# Redesigning a nanobody against a phage tail tube protein

The starting design is a nanobody that rests its CDR loops on helices, strands and loops of a tail tube protein from an unclassified Caudoviricetes phage. All structures and outcomes here are a structural model's predictions, unverified by experiment.

Target: MEKLRRIMIGEKTYPFKIDLNVLEMVQEKYGSVKAFERELFGWRYRKDAEGKQMYSSDGVPMIYIVEPAVTAVKMILPAAVMEGLQIEADEHNRQMEEITEDYILHNCNVPYMDLCVMLQEEFSRCFAAKK

Starting nanobody: EVQLVESGGGLVQPGGSLRLSCAASGSIFTRYPMAWYRQAPGKGRELVAGITVRGITEYADSVKGRFTISRDNAKNTLYLQMNSLRPEDTAVYYCAFRPGFSGDDDEYYYWGQGTLVTVSS

A model of the two together, with the target as the first chain:
Amino acid sequence: MEKLRRIMIGEKTYPFKIDLNVLEMVQEKYGSVKAFERELFGWRYRKDAEGKQMYSSDGVPMIYIVEPAVTAVKMILPAAVMEGLQIEADEHNRQMEEITEDYILHNCNVPYMDLCVMLQEEFSRCFAAKK
Amino acid sequence: EVQLVESGGGLVQPGGSLRLSCAASGSIFTRYPMAWYRQAPGKGRELVAGITVRGITEYADSVKGRFTISRDNAKNTLYLQMNSLRPEDTAVYYCAFRPGFSGDDDEYYYWGQGTLVTVSS
Repeated sequence: MEKLRRIMIGEKTYPFKIDLNVLEMVQEKYGSVKAFERELFGWRYRKDAEGKQMYSSDGVPMIYIVEPAVTAVKMILPAAVMEGLQIEADEHNRQMEEITEDYILHNCNVPYMDLCVMLQEEFSRCFAAKK
Repeated sequence: EVQLVESGGGLVQPGGSLRLSCAASGSIFTRYPMAWYRQAPGKGRELVAGITVRGITEYADSVKGRFTISRDNAKNTLYLQMNSLRPEDTAVYYCAFRPGFSGDDDEYYYWGQGTLVTVSS
């Protein structure tokens, strides 16, 4: 069995997991997983003055880089932690630890960009492909 | 405004070595996984090696043990050390980054202009 990744919240570590349950919540809130991904990874499609997508000479859609959206991080961090807690509770035949979204958000003291990378890496595991 | 610049390609004899370099902006380099791809004449692009932001590497089976991907965060530079080169390694090598994972590989990879590696006797 694969060990869940963990994150420091308050004074102890918590498991977190992004799986289909979390992706369903993402799709429901953002309309698509791709729309959420752009916010979590921090990029935008580059449009010209008329609002048309710009392309490189190779035909690749052009983008520009922005910071990861705090709103995306605030949405997915509690969802992932609660999913991780549920998975561990099920594995040990016990009830999930009671924890609130607000507690998670107030007590995660991981530096913001490190937190973003942790979440981005976990998200990418859903889409790991050979190419 | 996304720019990747490869260098270090050239002509080398079988069994030789080359080191490729890719200069990237710091915002790309520190936030996105990066990779080397190659494209031989008449073929599609194929993954050669990848490296995550945290330094986890992966390699195509055809290059394992011969090629090493690495990064220099101080210089915002990605490297590919290529040893024991073979004629089948002849290709244009591209530095790429992947800003996302939920779409097709081609949709999400952004490429440099490439650097030609020719391995010939």

Numbering runs sequentially along each chain. The binder's CDR1 hydrogen-bonds to the target backbone around Phe41, while CDR2 meets target Val117 and Glu121. CDR3 covers target Trp43, Ile63 and Phe127 and makes polar contacts with target Lys34 and Glu37. Each step substitutes binder residues in the parent sequence, meaning the best design so far.

## Step 1

Ile56→Ser alters a CDR2 residue without lasting contacts. In CDR3, Phe101→Tyr alters a ring against target Phe41, Ser124 and Phe127, and Tyr108→Arg replaces a partner of target Lys34, Glu37 and Trp43. Would one anticipate weaker binding than the parent's?

Prediction: No, better binding is anticipated, and all three carry forward. Tyr101 keeps the ring's contacts and a backbone hydrogen bond to target Glu37, while Ser56 and Arg108 make no lasting contact. The contacts do not explain the gain.

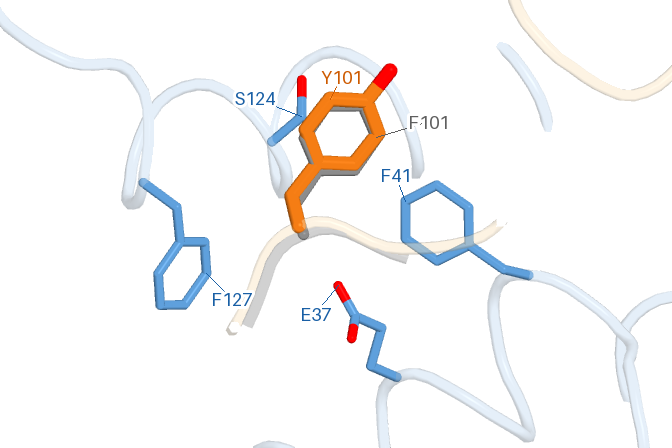
Phe101→Tyr beside target Glu37, Phe41, Ser124 and Phe127, with the old side chain gray, the new one orange and the target blue. Each close-up shows one of several predicted models, with close polar atoms joined by dashes; the text follows the consensus of the predictions, so the two can differ.

## Step 2

Arg54→Asp replaces CDR2's salt bridge partner for target Glu121, and Tyr101→Trp enlarges the ring beside target Phe41 and Phe127. Is this harmful or helpful to the complex?

Prediction: Very harmful. The model cannot place the binder reliably. Aspartate may repel target Glu121, or tryptophan may be too bulky.

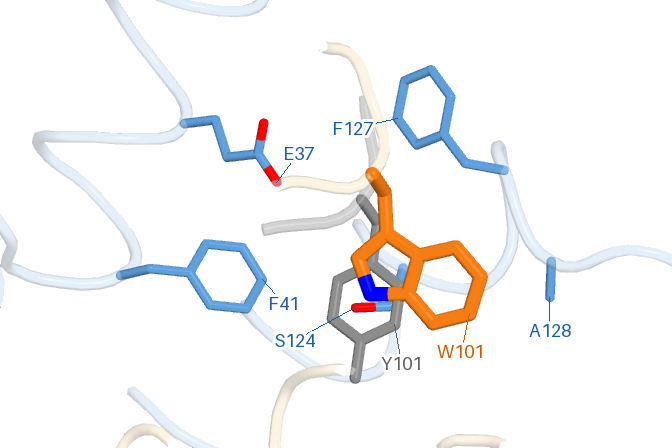
Tyr101→Trp with target Glu37, Phe41, Ser124, Phe127 and Ala128.

## Step 3

Ser27→Arg, Arg31→Asn and Tyr32→Leu all fall in CDR1. Ser27 grazes target Ile65, Arg31 hydrogen-bonds to the backbone of target Phe41 and Val66, and Tyr32 to that of Phe41 and Gly42. Is the binder likely to become stickier?

Prediction: No, likely far less sticky. No dependable pose emerges, perhaps because asparagine lacks arginine's reach and leucine's side chain cannot hydrogen-bond.

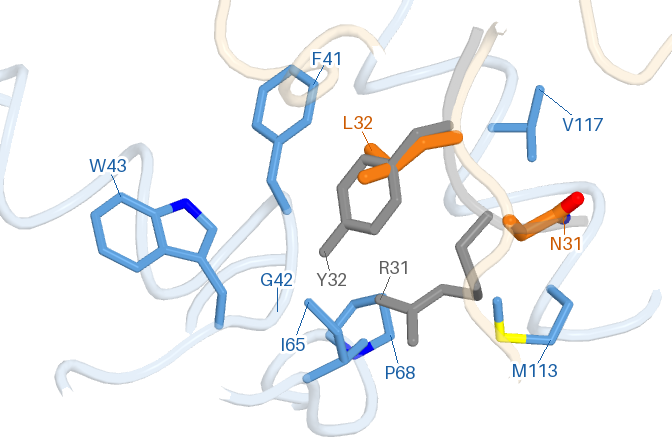
Arg31→Asn and Tyr32→Leu, overlaid on the parent's pose, near target Phe41, Gly42, Ile65 and Pro68.

## Step 4

Pro99→Leu changes a CDR3 residue lying against target Trp43 and Ile63. What's the verdict?

Prediction: Strongly favourable, with much better binding expected, so Leu99 joins the parent sequence. It keeps both contacts and makes a backbone hydrogen bond to target Trp43, while binder Val2 gains one to target Ile63. Leucine probably fills this hydrophobic patch better, and it frees a backbone NH that proline lacks.

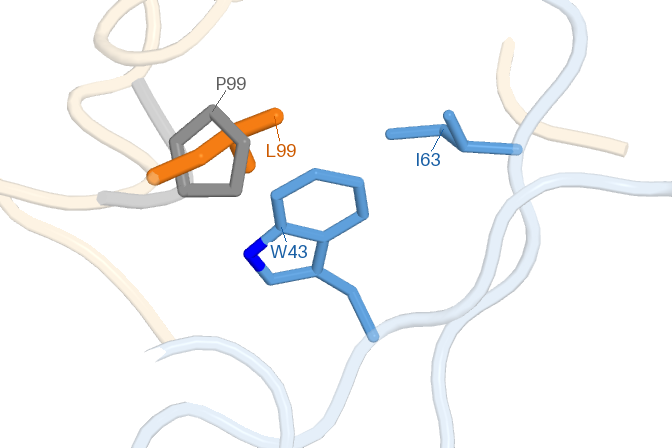
Pro99→Leu with target Trp43 and Ile63.

## Step 5

Gly100→Pro changes a CDR3 residue that only brushes target Glu37. Does the variant bind more tightly than the parent?

Prediction: No, binding is predicted to be far weaker, and the binder's placement becomes uncertain. The loop may need glycine's small size or its backbone freedom, and proline offers neither.

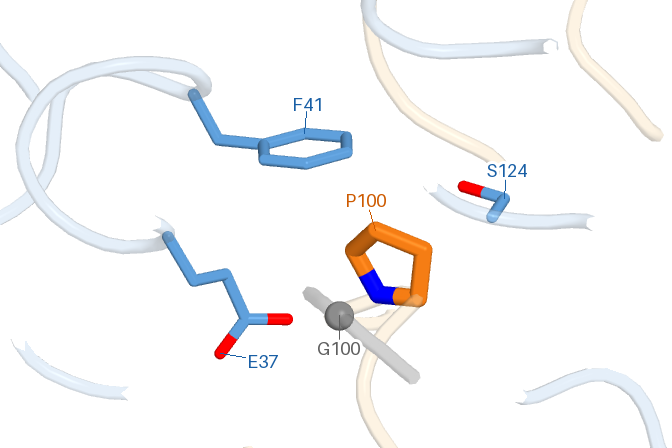
Gly100→Pro with target Glu37, Phe41 and Ser124.

## Step 6

In CDR1, Gly26→Trp and Ile28→Ser change residues that respectively skim and rest on target Ile65. Tyr101→Val replaces the ring beside target Phe41. How would you characterise the outcome?

Prediction: Greatly impaired binding. Trp26 reaches target Ile65 as Ser28 nearly lets go. Val101 meets target Phe123 but loses Phe41, suggesting it is too short to replace a ring, though the CDR1 changes may contribute.

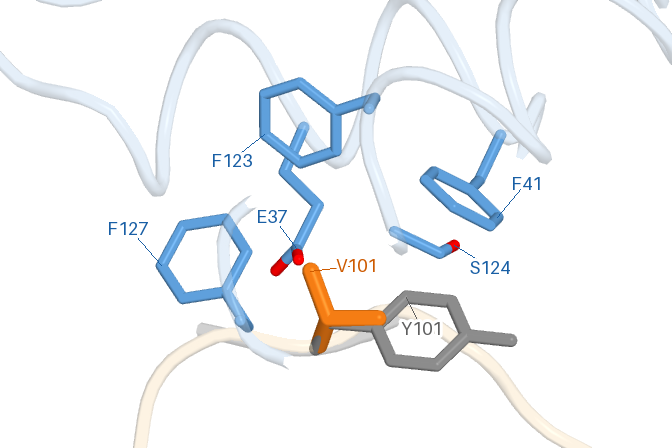
Tyr101→Val with target Glu37, Phe41, Phe123, Ser124 and Phe127.

## Step 7

Arg31→Glu reverses the charge of a residue bonded to the backbone of target Phe41 and Val66, and Tyr101→Val removes the ring beside target Phe127. Would one anticipate weaker binding?

Prediction: Yes, far weaker binding is anticipated, with no trustworthy pose. Glutamate cannot donate hydrogen bonds to backbone carbonyls as arginine can, which may compound the loss of the ring.

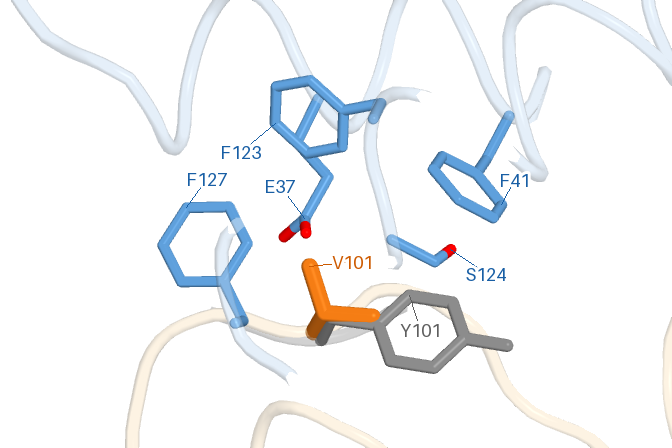
Tyr101→Val amid target Glu37, Phe41, Phe123, Ser124 and Phe127.

## Step 8

Leu99→Phe puts an aromatic ring where leucine meets target Trp43 and Ile63. Is this harmful or helpful?

Prediction: Harmful. Phe99 retains leucine's contacts, but binder Val2 loses target Ile63 and binder Arg31 loses target Ile65. The rigid ring may nudge neighbouring parts of the binder away.

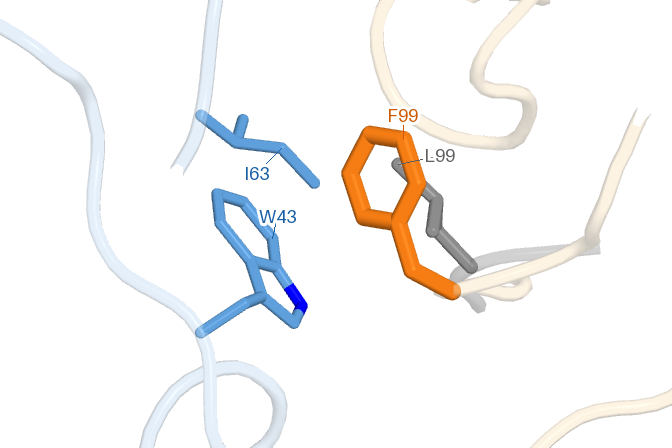
Leu99→Phe with target Trp43 and Ile63.

## Step 9

Arg108→Tyr and Tyr109→Leu change adjacent CDR3 residues, neither in lasting contact with the target. Is the binder likely to become stickier?

Prediction: Yes, likely stickier, and both enter the parent sequence. The restored Tyr108 hydrogen-bonds to target Glu37 and leans on target Trp43, while Leu109 stays clear. Tyrosine's polar tip and flat ring plausibly suit this mixed surface, although the pair is not tested separately.

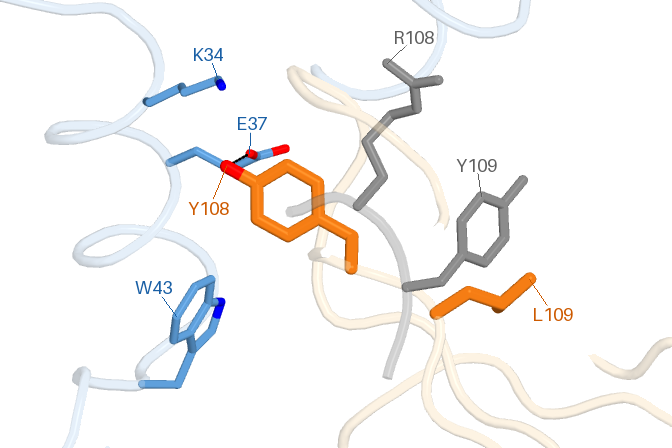
Arg108→Tyr and Tyr109→Leu with target Lys34, Glu37 and Trp43.

## Step 10

Ser27→Trp adds bulk against target Ile65, Arg54→His replaces the salt bridge partner of target Glu121, and Gly100→Arg adds a long side chain near target Glu37 and Phe41. What's the verdict?

Prediction: Strongly unfavourable, with much weaker binding expected. The model finds no convincing arrangement. Crowding at 27 or 100, or the loss of charge at 54, could be responsible.

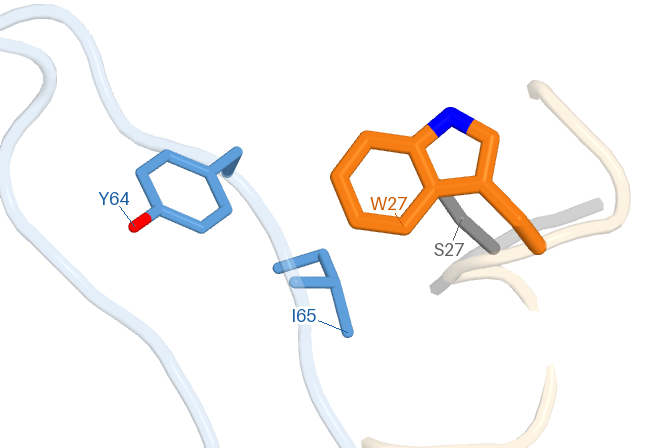
Ser27→Trp, overlaid on the parent's pose, with target Tyr64 and Ile65.

## Step 11

Gly100→Thr changes the glycine skimming target Glu37 and Phe41. Ser102→Thr adds a methyl group to a residue that hydrogen-bonds to target Glu37 and touches Phe127. Does the variant bind more tightly?

Prediction: No, binding is predicted to be far weaker. Both threonines hydrogen-bond to target Glu37, and Thr102 gains neighbours, including target Val33. However, binder Arg31 loses target Pro68 and Met113, and binder Arg54 nears the like-charged target Arg5. Extra bulk in CDR3 may disturb the other loops.

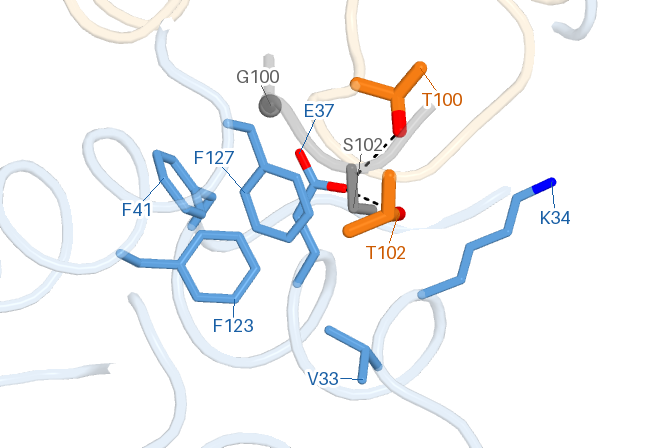
Gly100→Thr and Ser102→Thr with target Val33, Lys34, Glu37, Phe41 and Phe127.

## Step 12

Ser27→Asn changes a neighbour of target Ile65. Arg31→Trp replaces the residue that bonds to the target backbone and touches target Pro68 and Met113. How would you characterise the outcome?

Prediction: Greatly impaired binding. The binder shifts, Asn27 loses its contact, and Trp31 keeps only target Met113. A large ring seems a poor replacement for arginine's hydrogen bonds, though Asn27 may share the blame.

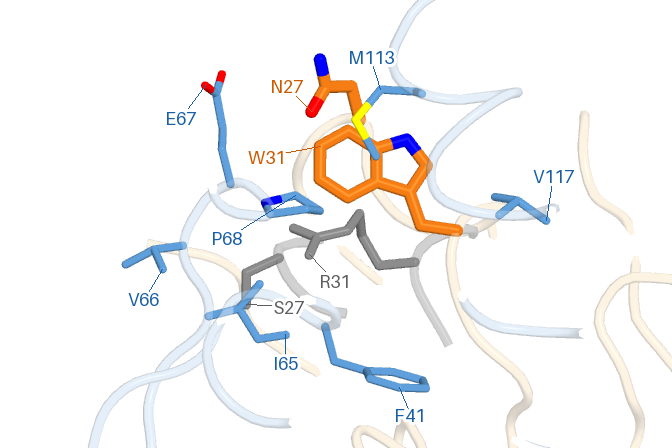
Arg31→Trp and Ser27→Asn with target Phe41, Ile65, Val66, Pro68 and Met113.

## Step 13

Tyr101→Leu replaces the ring beside target Phe41 and Phe127, and Tyr108→His replaces the one meeting target Glu37 and Trp43. Would one anticipate weaker binding?

Prediction: Yes, much weaker binding is anticipated. Leu101 keeps the old neighbours, but His108 trades its partners for target Pro61. The pose moves and binder Arg31 loses its backbone partners, suggesting that one or both tyrosines help seat the binder.

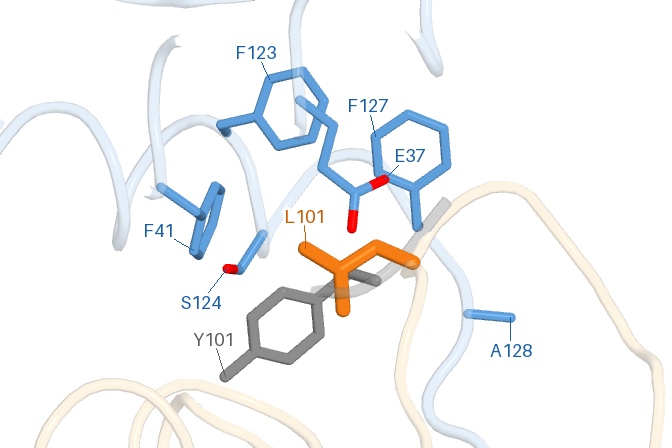
Tyr101→Leu with target Glu37, Phe41, Phe123, Ser124 and Phe127.

## Step 14

Leu99→Phe adds a ring at target Trp43 and Ile63. Glu107→Asp shortens the partner of target Lys34 and Tyr45, and Tyr108→Gln replaces the ring at target Glu37 and Trp43. Is this harmful or helpful?

Prediction: Very harmful. Phe99 keeps leucine's contacts, Asp107 loses both partners, and Gln108 holds target Glu37 but not Trp43. These losses probably add to the cost of Phe99 seen in step 8.

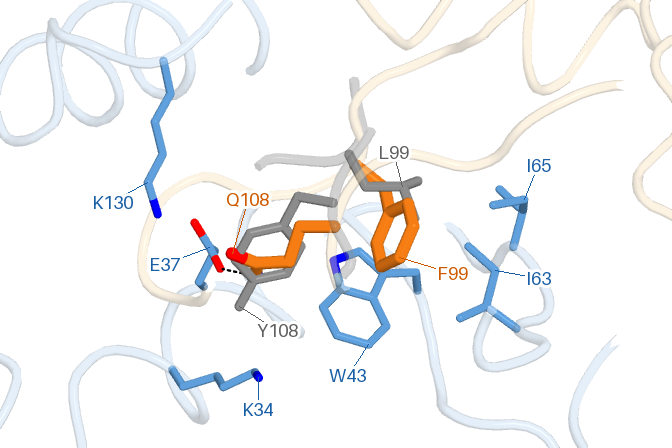
Leu99→Phe and Tyr108→Gln with target Lys34, Glu37, Trp43 and Ile63.

## Step 15

Leu99→Met offers an unbranched side chain where leucine touches target Trp43 and Ile63. Is the binder likely to become stickier?

Prediction: No, likely about unchanged, so the parent keeps Leu99. Methionine makes the same contacts, suggesting that a flexible hydrophobic side chain of similar size suffices.

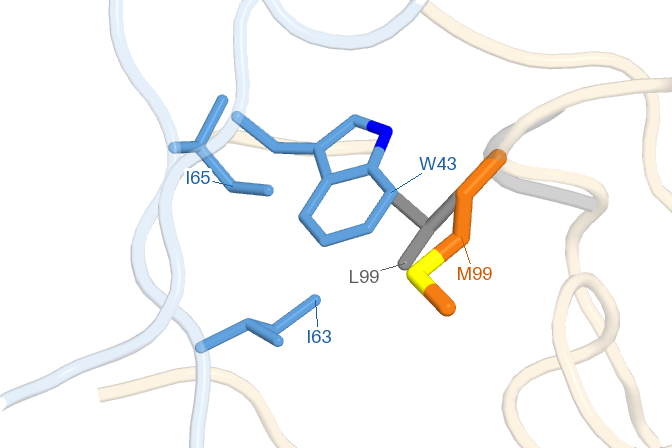
Leu99→Met with target Trp43, Ile63 and Ile65.

## Step 16

Arg31→Asn shortens the partner of the target backbone at Phe41 and Val66. Tyr101→Leu removes the ring beside target Phe127, and Tyr110→Leu replaces a residue that touches target Val60 and bonds to the backbone of Pro61. What's the verdict?

Prediction: Strongly unfavourable, with far weaker binding expected. The binder has no well-defined placement, possibly because several anchors change at once.

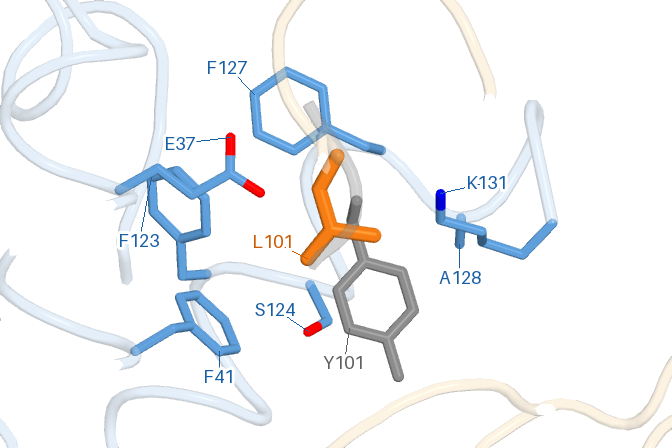
Tyr101→Leu among target Glu37, Phe41, Phe123, Ser124 and Phe127.

## Step 17

Ser27→Tyr enlarges a neighbour of target Ile65, Tyr32→Ser shrinks the residue bonded to the backbone of target Phe41 and Gly42, and Leu99→Lys puts a charge at target Trp43 and Ile63. Does the variant bind more tightly?

Prediction: No, binding is predicted to be far weaker, and the pose is unreliable. Serine probably cannot span tyrosine's distance, and lysine's charge may suit the hydrophobic patch poorly.

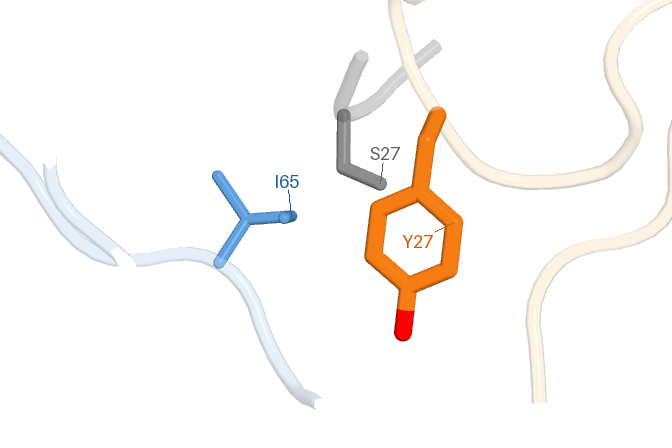
Ser27→Tyr, overlaid on the parent's pose, with target Ile65.

## Step 18

Glu107→Asp shortens the partner of target Lys34 and Tyr45, Tyr108→Gly removes the side chain meeting target Glu37 and Trp43, and Leu109→Tyr changes a residue without lasting contacts. How would you characterise the outcome?

Prediction: Impaired binding. Asp107 only grazes target Lys34, and neither Gly108 nor Tyr109 holds the target. The lost salt bridge and ring contacts are plausible causes.

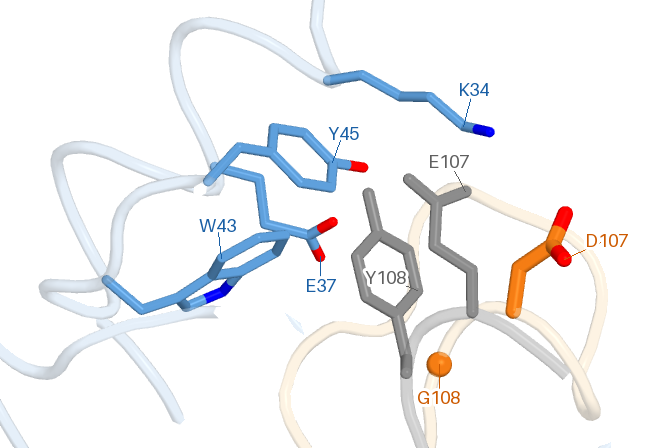
Tyr108→Gly and Glu107→Asp with target Lys34, Glu37, Trp43 and Tyr45.

## What this target wants from a binder

The best design comes from step 9 and carries Ile56→Ser, Pro99→Leu, Phe101→Tyr and Tyr109→Leu. Its interface is confidently modelled, and it is predicted to bind far better than the start.

Final nanobody: EVQLVESGGGLVQPGGSLRLSCAASGSIFTRYPMAWYRQAPGKGRELVAGITVRGSTEYADSVKGRFTISRDNAKNTLYLQMNSLRPEDTAVYYCAFRLGYSGDDDEYLYWGQGTLVTVSS

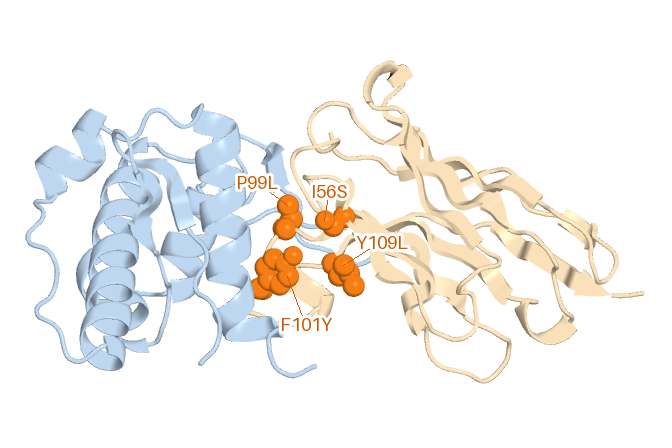
The final complex, with the target pale blue, the binder pale orange and side chains differing from the start as orange spheres.

The clearest evidence comes from single substitutions. The predictions favor leucine or methionine at binder position 99, against target Trp43 and Ile63, over proline or phenylalanine. At position 100 they favor keeping glycine and avoiding proline.

Other preferences rest on combined substitutions and are less certain. In CDR1, the predictions favor Arg31 and Tyr32, long hydrogen-bond donors that reach the target backbone around Phe41. In CDR2, they favor a positive Arg54 opposite target Glu121. In CDR3, they favor a tyrosine-sized ring at 101 between target Phe41 and Phe127, a small polar Ser102 at target Glu37, and Glu107 long enough to reach target Lys34. Tyr108 suits target Glu37 and Trp43, as Tyr110 suits target Val60 and Pro61.

The changes they disfavor are shortening these anchors, reversing their charges and adding bulk at 100 or 102, even when that brings new contacts.